# Side-chain replacements in a minibinder against a bacterial PIN domain protein

The target is a bacterial PIN domain-containing protein. Its binding site comprises the C-terminal strand of the sequence shown, the flanking helices and nearby loops.

Target sequence: MTLIFDAGAFVAAERGDRQVMALLKAELLAGRTPVTHGGVVGQIWRGGQGRQAPVARLLDGVEVVPLDDELGRHAGVLLKHTGGRDVIDAAVVLLARDGDTILTSDPGDLTALAAEADIHLDLVTV

Starting binder, 63 residues: MDEIAEKIRKAQAARVRRLLAMGFKVTRAVVTFEGDRPVIVEARVTVGDDETLTFEPTRRISN

In silico complex, binder last:
């Protein structure tokens, strides 16, 4: 039962969204580490010599899975079937297993990907 | 029967119940059919009294 972040989830957490922060606290107290992948990090990280200290702190509490060749190939195949072009979203869905939860700002794009991948996951809108 | 599958179902229901109690909107992809053609819909997820997930279609995602 894993909590998975897309870029919108990081943005909500950075701005201190109370529901998202409460959920993060609950997950950490339960001993569960939220998961994302390197492509999502690339969507949110820009550097800036400490300007992104809040993002860096969030990332310290998250497991970042490599967007490696295997995951990239699976994402590409999934996109072929959906007709989509967002490899980062496809890889986010492929991090999930049945019963996992994805925090997202746009569940519509992830819904088709989850259906095509045949993964029974919950989408939580932030 | 399949004790692991039952534990997973109960854990899923508990998580959804908690998310709803925190005020989150929870959705899932559900595949339905129009004749023989599969249709992907977004469905709102809730939890029944028997610890089962209930899916109410809210929006069509695919043709």
């Amino acid at each position: 039962m894993t909590l998975i972040f897309d870029a919108g989830a990081f943005v909500a957490a950075e701005r201190g969204d109370r529901q998202v922060m409460a959920l993060l606290k609950a997950e950490l107290l339960a001993g569960r580490t939220p998961v994302t992948h390197g492509g999502v990090v690339g969507q949110i990280w820009r550097g800036g010599q400490g300007r992104q200290a809040p993002v860096a702190r969030l990332l310290d509490g998250v497991e970042v899975v490599p967007l490696d060749d295997e995951l990239g190939r699976h994402a590409g195949v999934l996109l072929k079937h959906t007709g989509g072009r967002d490899v980062i979203d496809a890889a986010v869905v492929l991090l999930a297993r049945d019963g996992d939860t994805i925090l997202t700002s746009d569940p519509g794009d992830l819904t088709a990907l989850a259906a095509e991948a045949d993964i029974h996951l919950d989408l939580v809108t932030v | 029967m399949d004790e692991i599958a039952e534990k997973i179902r109960k854990a899923q229901a508990a998580r959804v119940r908690r998310l709803l109690a925190m005020g989150f909107k929870v959705t899932r992809a559900v595949v339905t059919f129009e004749g023989d053609r599969p249709v992907i819909v977004e469905a709102r997820v809730t939890v029944g009294d028997d610890e089962t997930l209930t899916f109410e279609p809210t929006r069509r995602i695919s043709n």

The binder's first strand runs along target D122 to T125, while its first helix and the following loop cover target M1, Q19 and L23. All structures and outcomes here are computed predictions, and none has been measured. Each round modifies the reference, the best design so far, which is initially the starting binder.

## Round 1: M22N+R28L

Binder M22, at the end of the helix, rests on target A22 and L23, and its backbone hydrogen-bonds to target Q19. In the first strand, R28 touches target H120 and forms a salt bridge with D122. Predicted binding is far weaker, with no reliable placement of the binder. Losing either the nonpolar contact or the charge pair could be responsible.

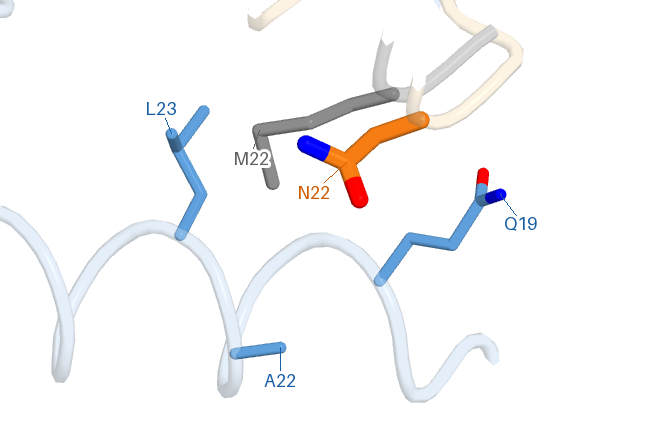
M22N near target Q19, A22 and L23, with the old side chain gray, the new one orange and target residues blue. Each close-up shows one of several predicted models, with close polar atoms joined by dashes; a bond that most other predictions lack is treated as absent in the text.

## Round 2: A11W+F24T+K25M

Helix residue A11 touches target M1. In the binder's loop, F24 lies against target Q19, V20, L23 and V124, and K25 shares a backbone hydrogen bond with target T125. The variant has much weaker predicted binding and an uncertain pose. Threonine probably covers too little of this largely hydrophobic patch, though the bulky tryptophan may also interfere.

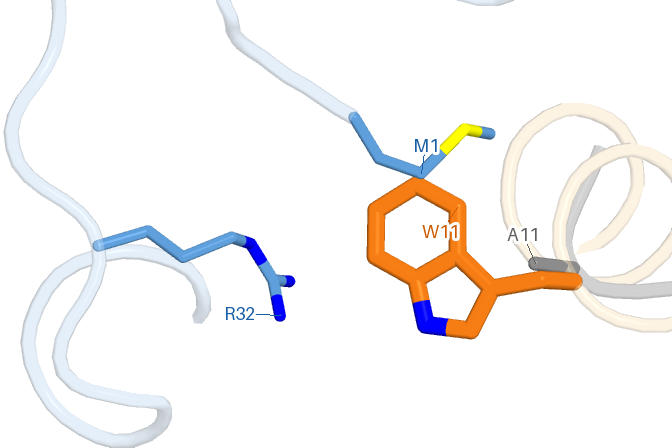
A11W beside target M1 and R32.

## Round 3: K25Q+V26Y

Binder K25 pairs with the backbone of target T125, and V26, opening the first strand, sits against target D122. Predicted binding weakens sharply, and no dependable complex emerges. Glutamine can make the same backbone bond, so the likelier difficulty is fitting tyrosine into valine's space.

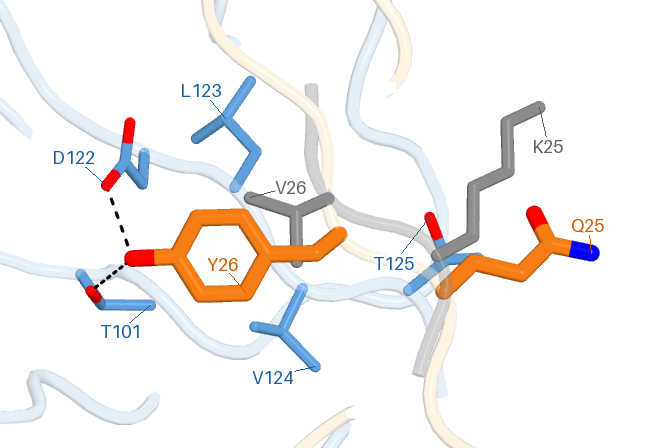
K25Q+V26Y along target D122 to T125.

## Round 4: F24R+E42Q+V45I

Binder F24 covers the patch around target L23 and V124. In the second strand, E42 grazes target P107, G108 and T111, and V45 grazes target D122. Binding is predicted to be far weaker. The pose is unresolved, but placing a charge against hydrophobic side chains is a plausible cost.

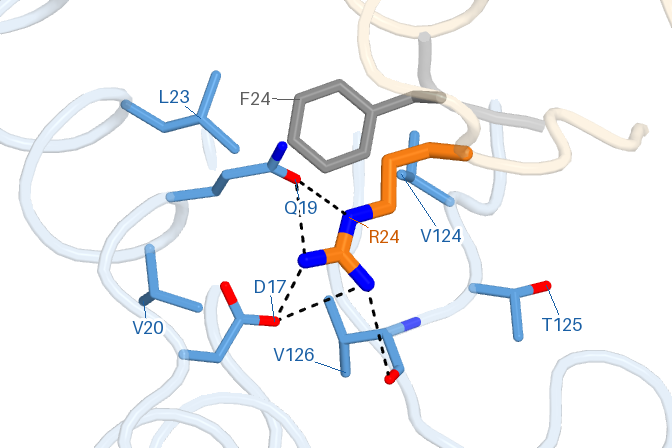
F24R among target Q19, V20, L23 and V124.

## Round 5: Q12F+L19V+M22L

Along the binder helix, Q12 contacts target M1 and G99, L19 contacts target L23 and V124, and M22 contacts target A22 and L23. The result is much weaker predicted binding, without a trustworthy pose. Positions 19 and 22 stay nonpolar, so their shape may matter, although Q12F could also be at fault.

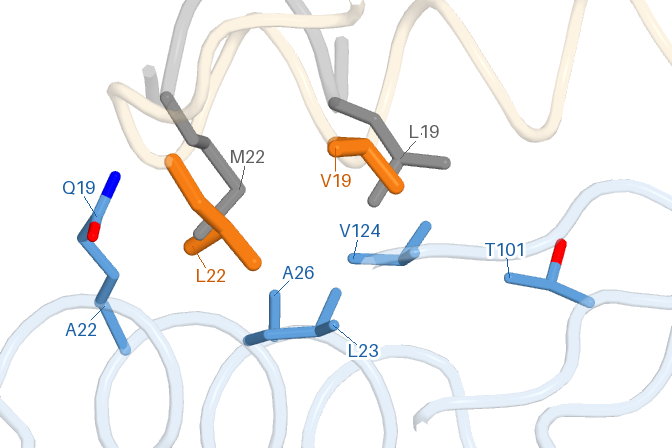
L19V+M22L near target A22, L23 and V124.

## Round 6: A11M+R15G

Binder A11 and R15 both touch target M1. R15 also hydrogen-bonds to that residue's backbone and forms a salt bridge with target E27, while lying near the like charge of target R32. Predicted binding is far weaker. Neither new residue holds a steady contact, the binder shifts, and its Q12 leaves target M1. Glycine may also destabilize the helix.

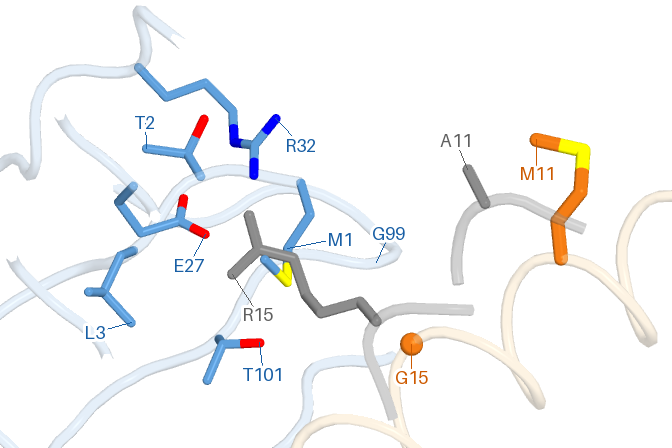
A11M+R15G near target M1, E27 and R32.

## Round 7: A11V+R15L+I61T

Binder A11 and R15 face target M1, while I61, in a loop near the binder's C-terminus, rests on target T111 and A112. Together the replacements greatly weaken predicted binding and leave the pose uncertain. Leucine cannot make arginine's polar bonds, and threonine offers less nonpolar surface than isoleucine; either might contribute.

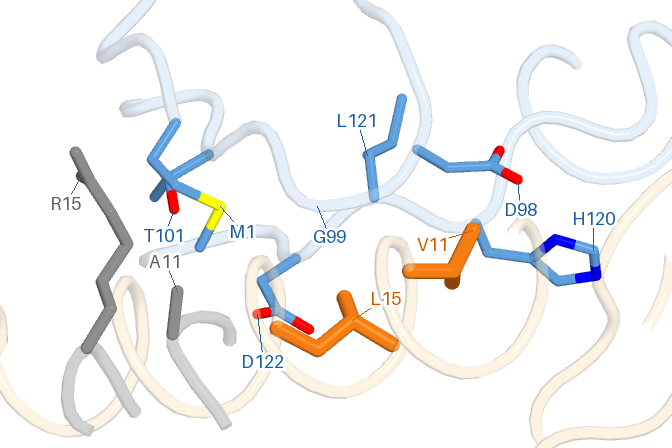
A11V+R15L near target M1, G99 and T101.

## Round 8: Q12H+R15E+R28G

Binder Q12 touches target M1 and G99, while R15 and R28 pair with target E27 and D122, respectively. Modelled binding is much weaker, and the binder has no reliable position. Removing both salt bridges and putting an acid near target E27 is likely unfavorable.

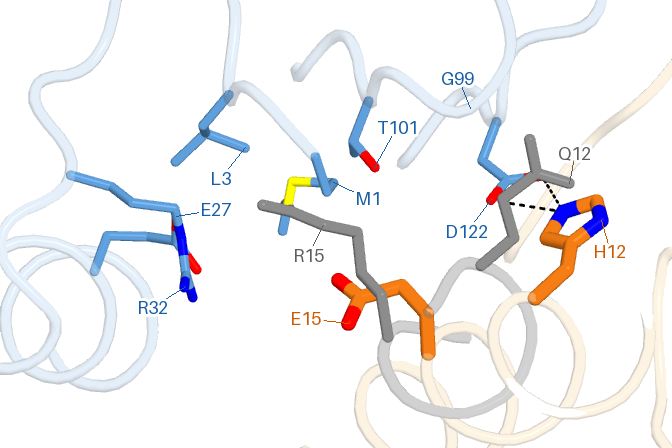
Q12H+R15E near target M1, E27, R32 and G99.

## Round 9: E42Q+R59L+I61R

Binder E42 and third-strand R59 only brush the target helix around G108, whereas I61 sits against target T111 and A112. Far weaker predicted binding follows, with no clear pose. I61R alters the closest of these contacts and adds a charge, making it the leading suspect.

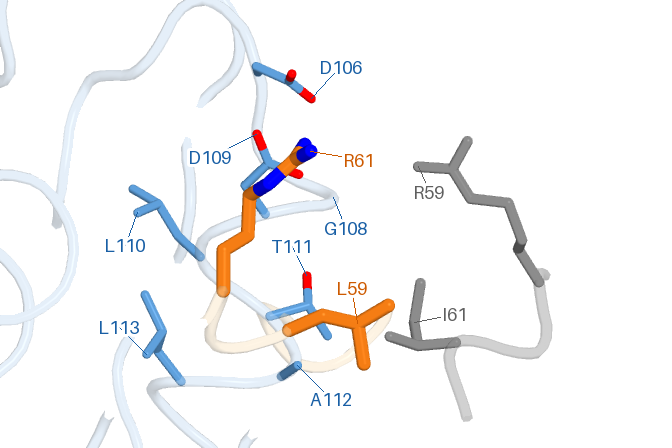
R59L+I61R beside target G108, T111 and A112.

## Round 10: Q12I+T27I+V41I

Binder Q12 contacts target M1 and G99, T27 pairs with the backbone of target L123, and second-strand V41 grazes target T111. Predicted binding becomes much weaker. No reliable contacts are available to explain why.

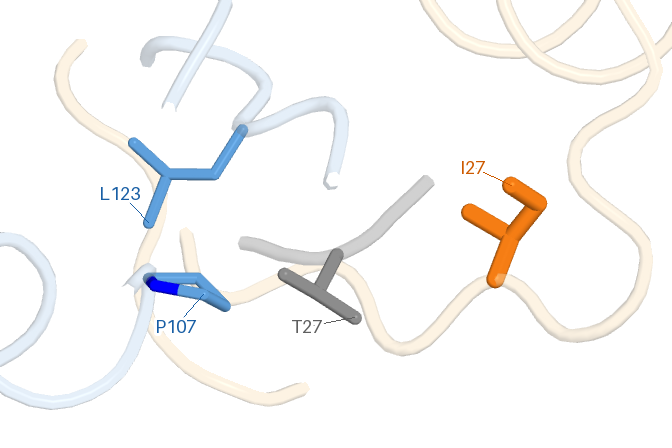
T27I beside target P107 and L123.

## Round 11: R15N+V41Y+E42Q

Binder R15 bonds to target M1 and E27 but lies close to target R32. V41 and E42 skim the target helix around T111. Predicted binding is stronger, and this variant becomes the reference.

Binder N15 still touches target M1 and now hydrogen-bonds to target T101, while Y41 and Q42 remain peripheral. Binder R28 settles against target D122, and A11 loosens from target M1. A neutral amide plausibly helps by supplying a polar bond without repelling target R32, but its share of the gain is not isolated.

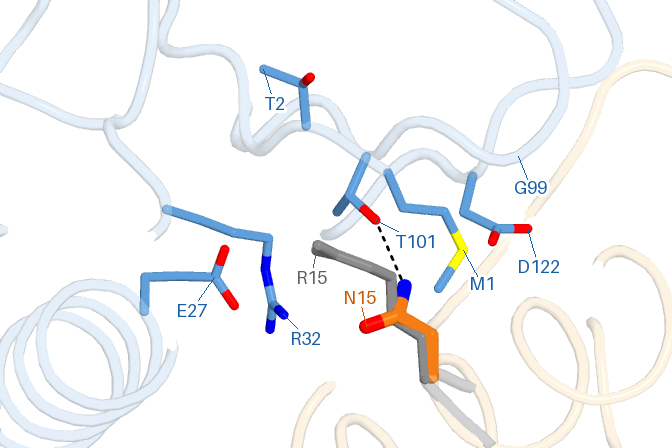
R15N among target M1, E27, R32 and T101.

## Round 12: A11M+M22V+I40T

In the new reference, A11 grazes target M1, M22 covers target A22 and L23, and second-strand I40 lies on target A112 and A115. This combination yields far weaker predicted binding and no dependable pose. The shorter valine and more polar threonine may erode hydrophobic contact on both sides of the paired strands.

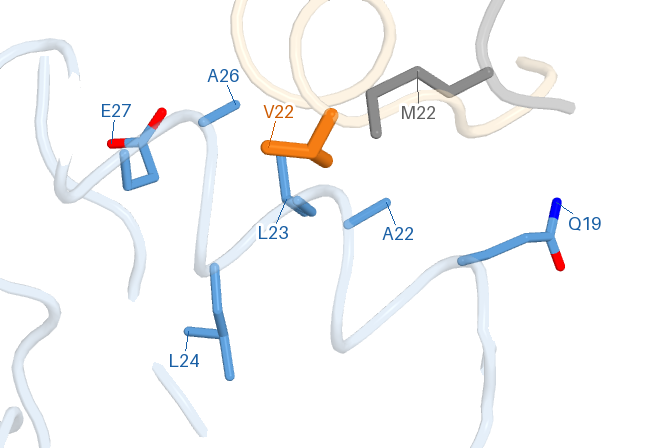
M22V near target Q19, A22 and L23.

## Round 13: L19G+G23N

Binder L19 nestles against target L23 and V124, and the backbone of loop residue G23 hydrogen-bonds to target Q19. Computed binding is much weaker, with the placement uncertain. Removing leucine probably leaves a cavity, and asparagine may suit the turn less well than glycine.

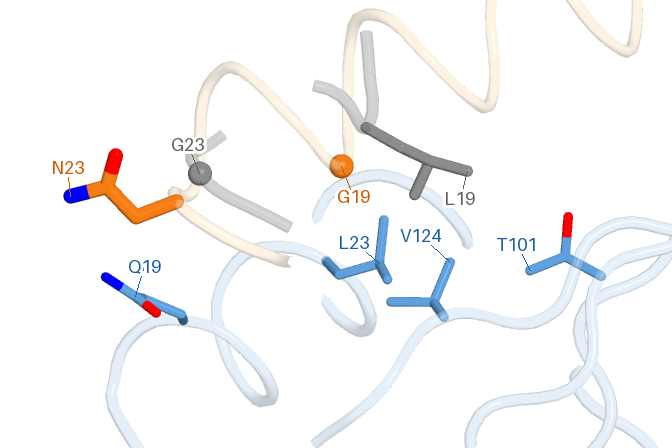
L19G+G23N near target Q19, L23 and V124.

## Round 14: Q12T+L19V

Binder Q12 meets target M1 and G99, and L19 meets target L23 and V124. Predicted binding weakens greatly, and the pose is unresolved. Both new residues are beta-branched, which helices tend to disfavor. As in round 5, valine may also be too short for the hydrophobic patch.

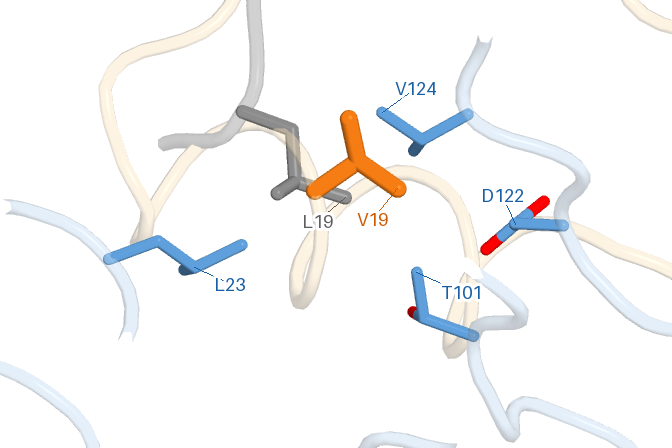
L19V beside target L23 and V124.

## Round 15: Q12W+V26K

Binder Q12 lies by target M1 and G99, and V26 by target D122. The variant is predicted to bind far more weakly. W12 reaches target G99, H120, L121 and D122, but K26 finds no steady partner. The binder shifts: its L19 leaves target V124, and the backbone bond to target L123 passes from binder T27 to A29. This altered strand pairing may cost more than the tryptophan contacts return.

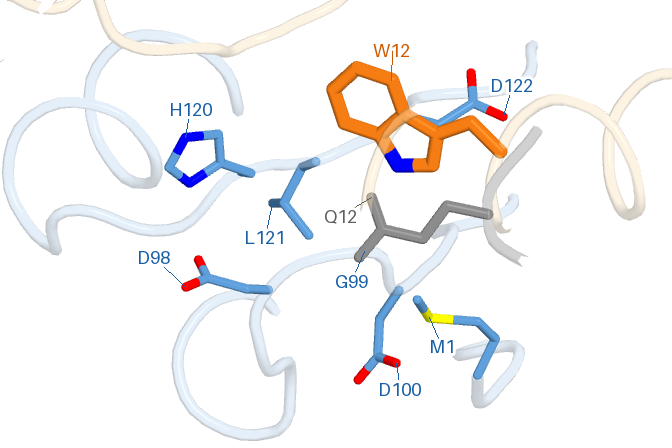
Q12W near target G99, H120, L121 and D122.

## Round 16: Q12R+R28A

Binder Q12 touches target M1 and G99, while R28 lies along target H120, L121 and D122, forming a salt bridge with the last. Stronger predicted binding results, and both replacements join the reference.

R12 contacts target G99 and H120 and takes over the salt bridge to D122, leaving A28 with only glancing contact. Binder I8 gains contact with target D98, and N15 loses it with target M1. The charge partner thus moves from strand to helix, which may explain why losing R28 is tolerated here, whereas rounds 1 and 8 supply no substitute.

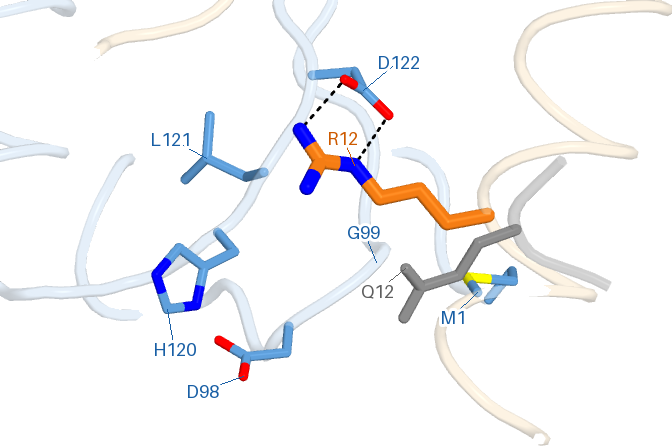
Q12R near target G99, H120 and D122.

## Round 17: I8Q+T27V+V45N

Helix residue I8 rests on target D98, T27 pairs with the backbone of target L123, and V45 grazes target D122. Predicted binding is much weaker. Q8 has no steady contact, and binder I40 leaves target A112. Yet V27 keeps the backbone bond and touches target P107, N45 hydrogen-bonds to target D122, and further bonds appear elsewhere. The contacts do not readily explain so large a loss.

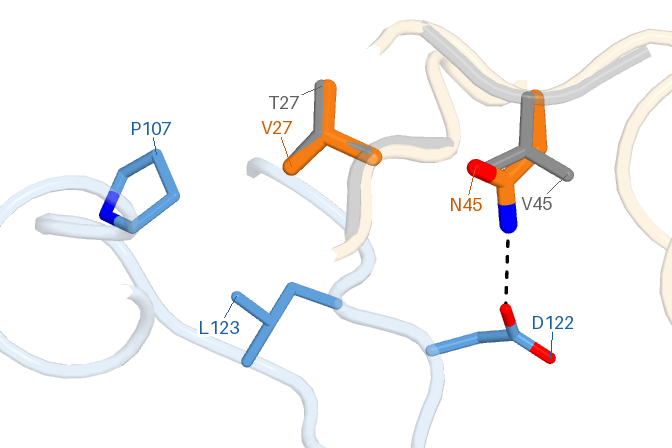
T27V+V45N near target P107, D122 and L123.

## Round 18: I8A+K25E+T32K

Binder I8 touches target D98, K25 pairs with target T125, and first-strand T32 makes no steady contact. Predicted binding is essentially unchanged, so the reference stands. E25 preserves the backbone bond, while A8 and K32 have no lasting partners. Binder N15 regains target M1, and R12 loses target G99. The I8 contact appears dispensable.

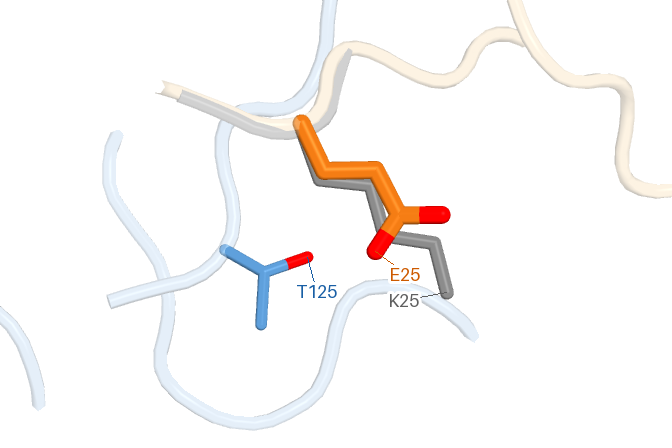
K25E beside target T125.

## Round 19: K25E+I61V

Binder K25 bonds to the backbone of target T125, and I61 rests on target T111. Predicted binding stays about the same, and neither replacement is kept. Both contacts persist, suggesting that position 25 acts mainly through its backbone and that a smaller nonpolar residue suffices at 61.

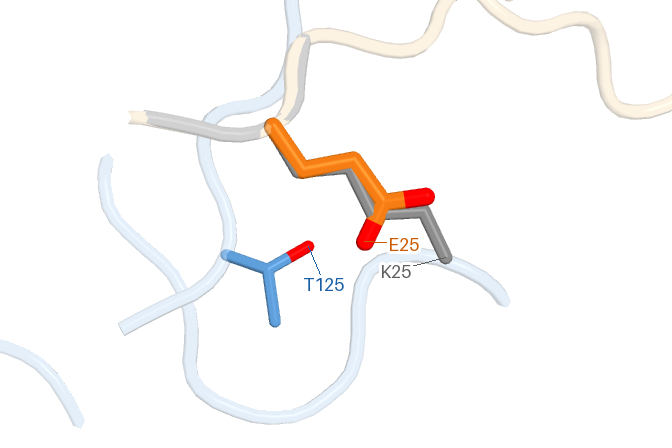
K25E with target T125.

## The final design and what the target favors

The best design comes from round 16 and carries Q12R+R15N+R28A+V41Y+E42Q. Its predicted binding is far stronger than that of the starting binder, and its interface is modelled with confidence.

Final binder: MDEIAEKIRKARAANVRRLLAMGFKVTAAVVTFEGDRPVIYQARVTVGDDETLTFEPTRRISN

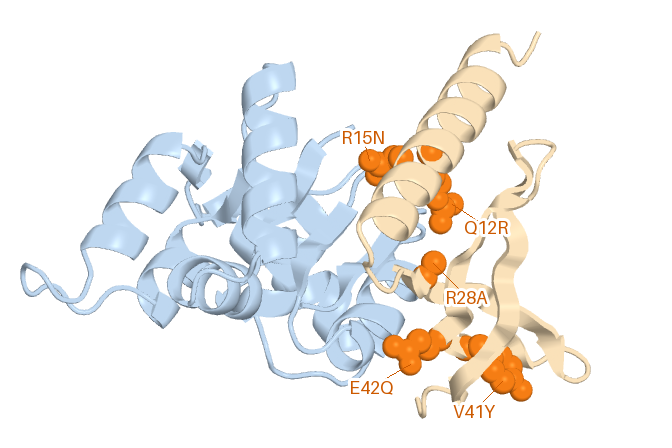
The final complex, with the target pale blue, the binder pale orange and side chains that differ from the start as orange spheres.

The predictions favor a binder that pairs with the target's last strand, through the backbones of binder positions 25 and 27, with hydrophobic contacts on either side. On one side, binder L19, M22 and F24 cover the patch around target L23 and V124. On the other, binder A29, I40 and I61 meet target T111, A112 and A115. Binder position 25 accepts either charge, and 61 accepts valine.

Among polar contacts, the predictions favor an arginine paired with target D122, best supplied from binder position 12 with alanine at 28. They also favor the combination that places a neutral asparagine at 15, bonded to target T101.

They disfavor variants that shorten binder L19 or M22, make F24 polar or charged, enlarge V26, put glycine in the helix, or remove the salt bridge to target D122 without a substitute. Because every round combines replacements, these preferences for individual positions remain inferences.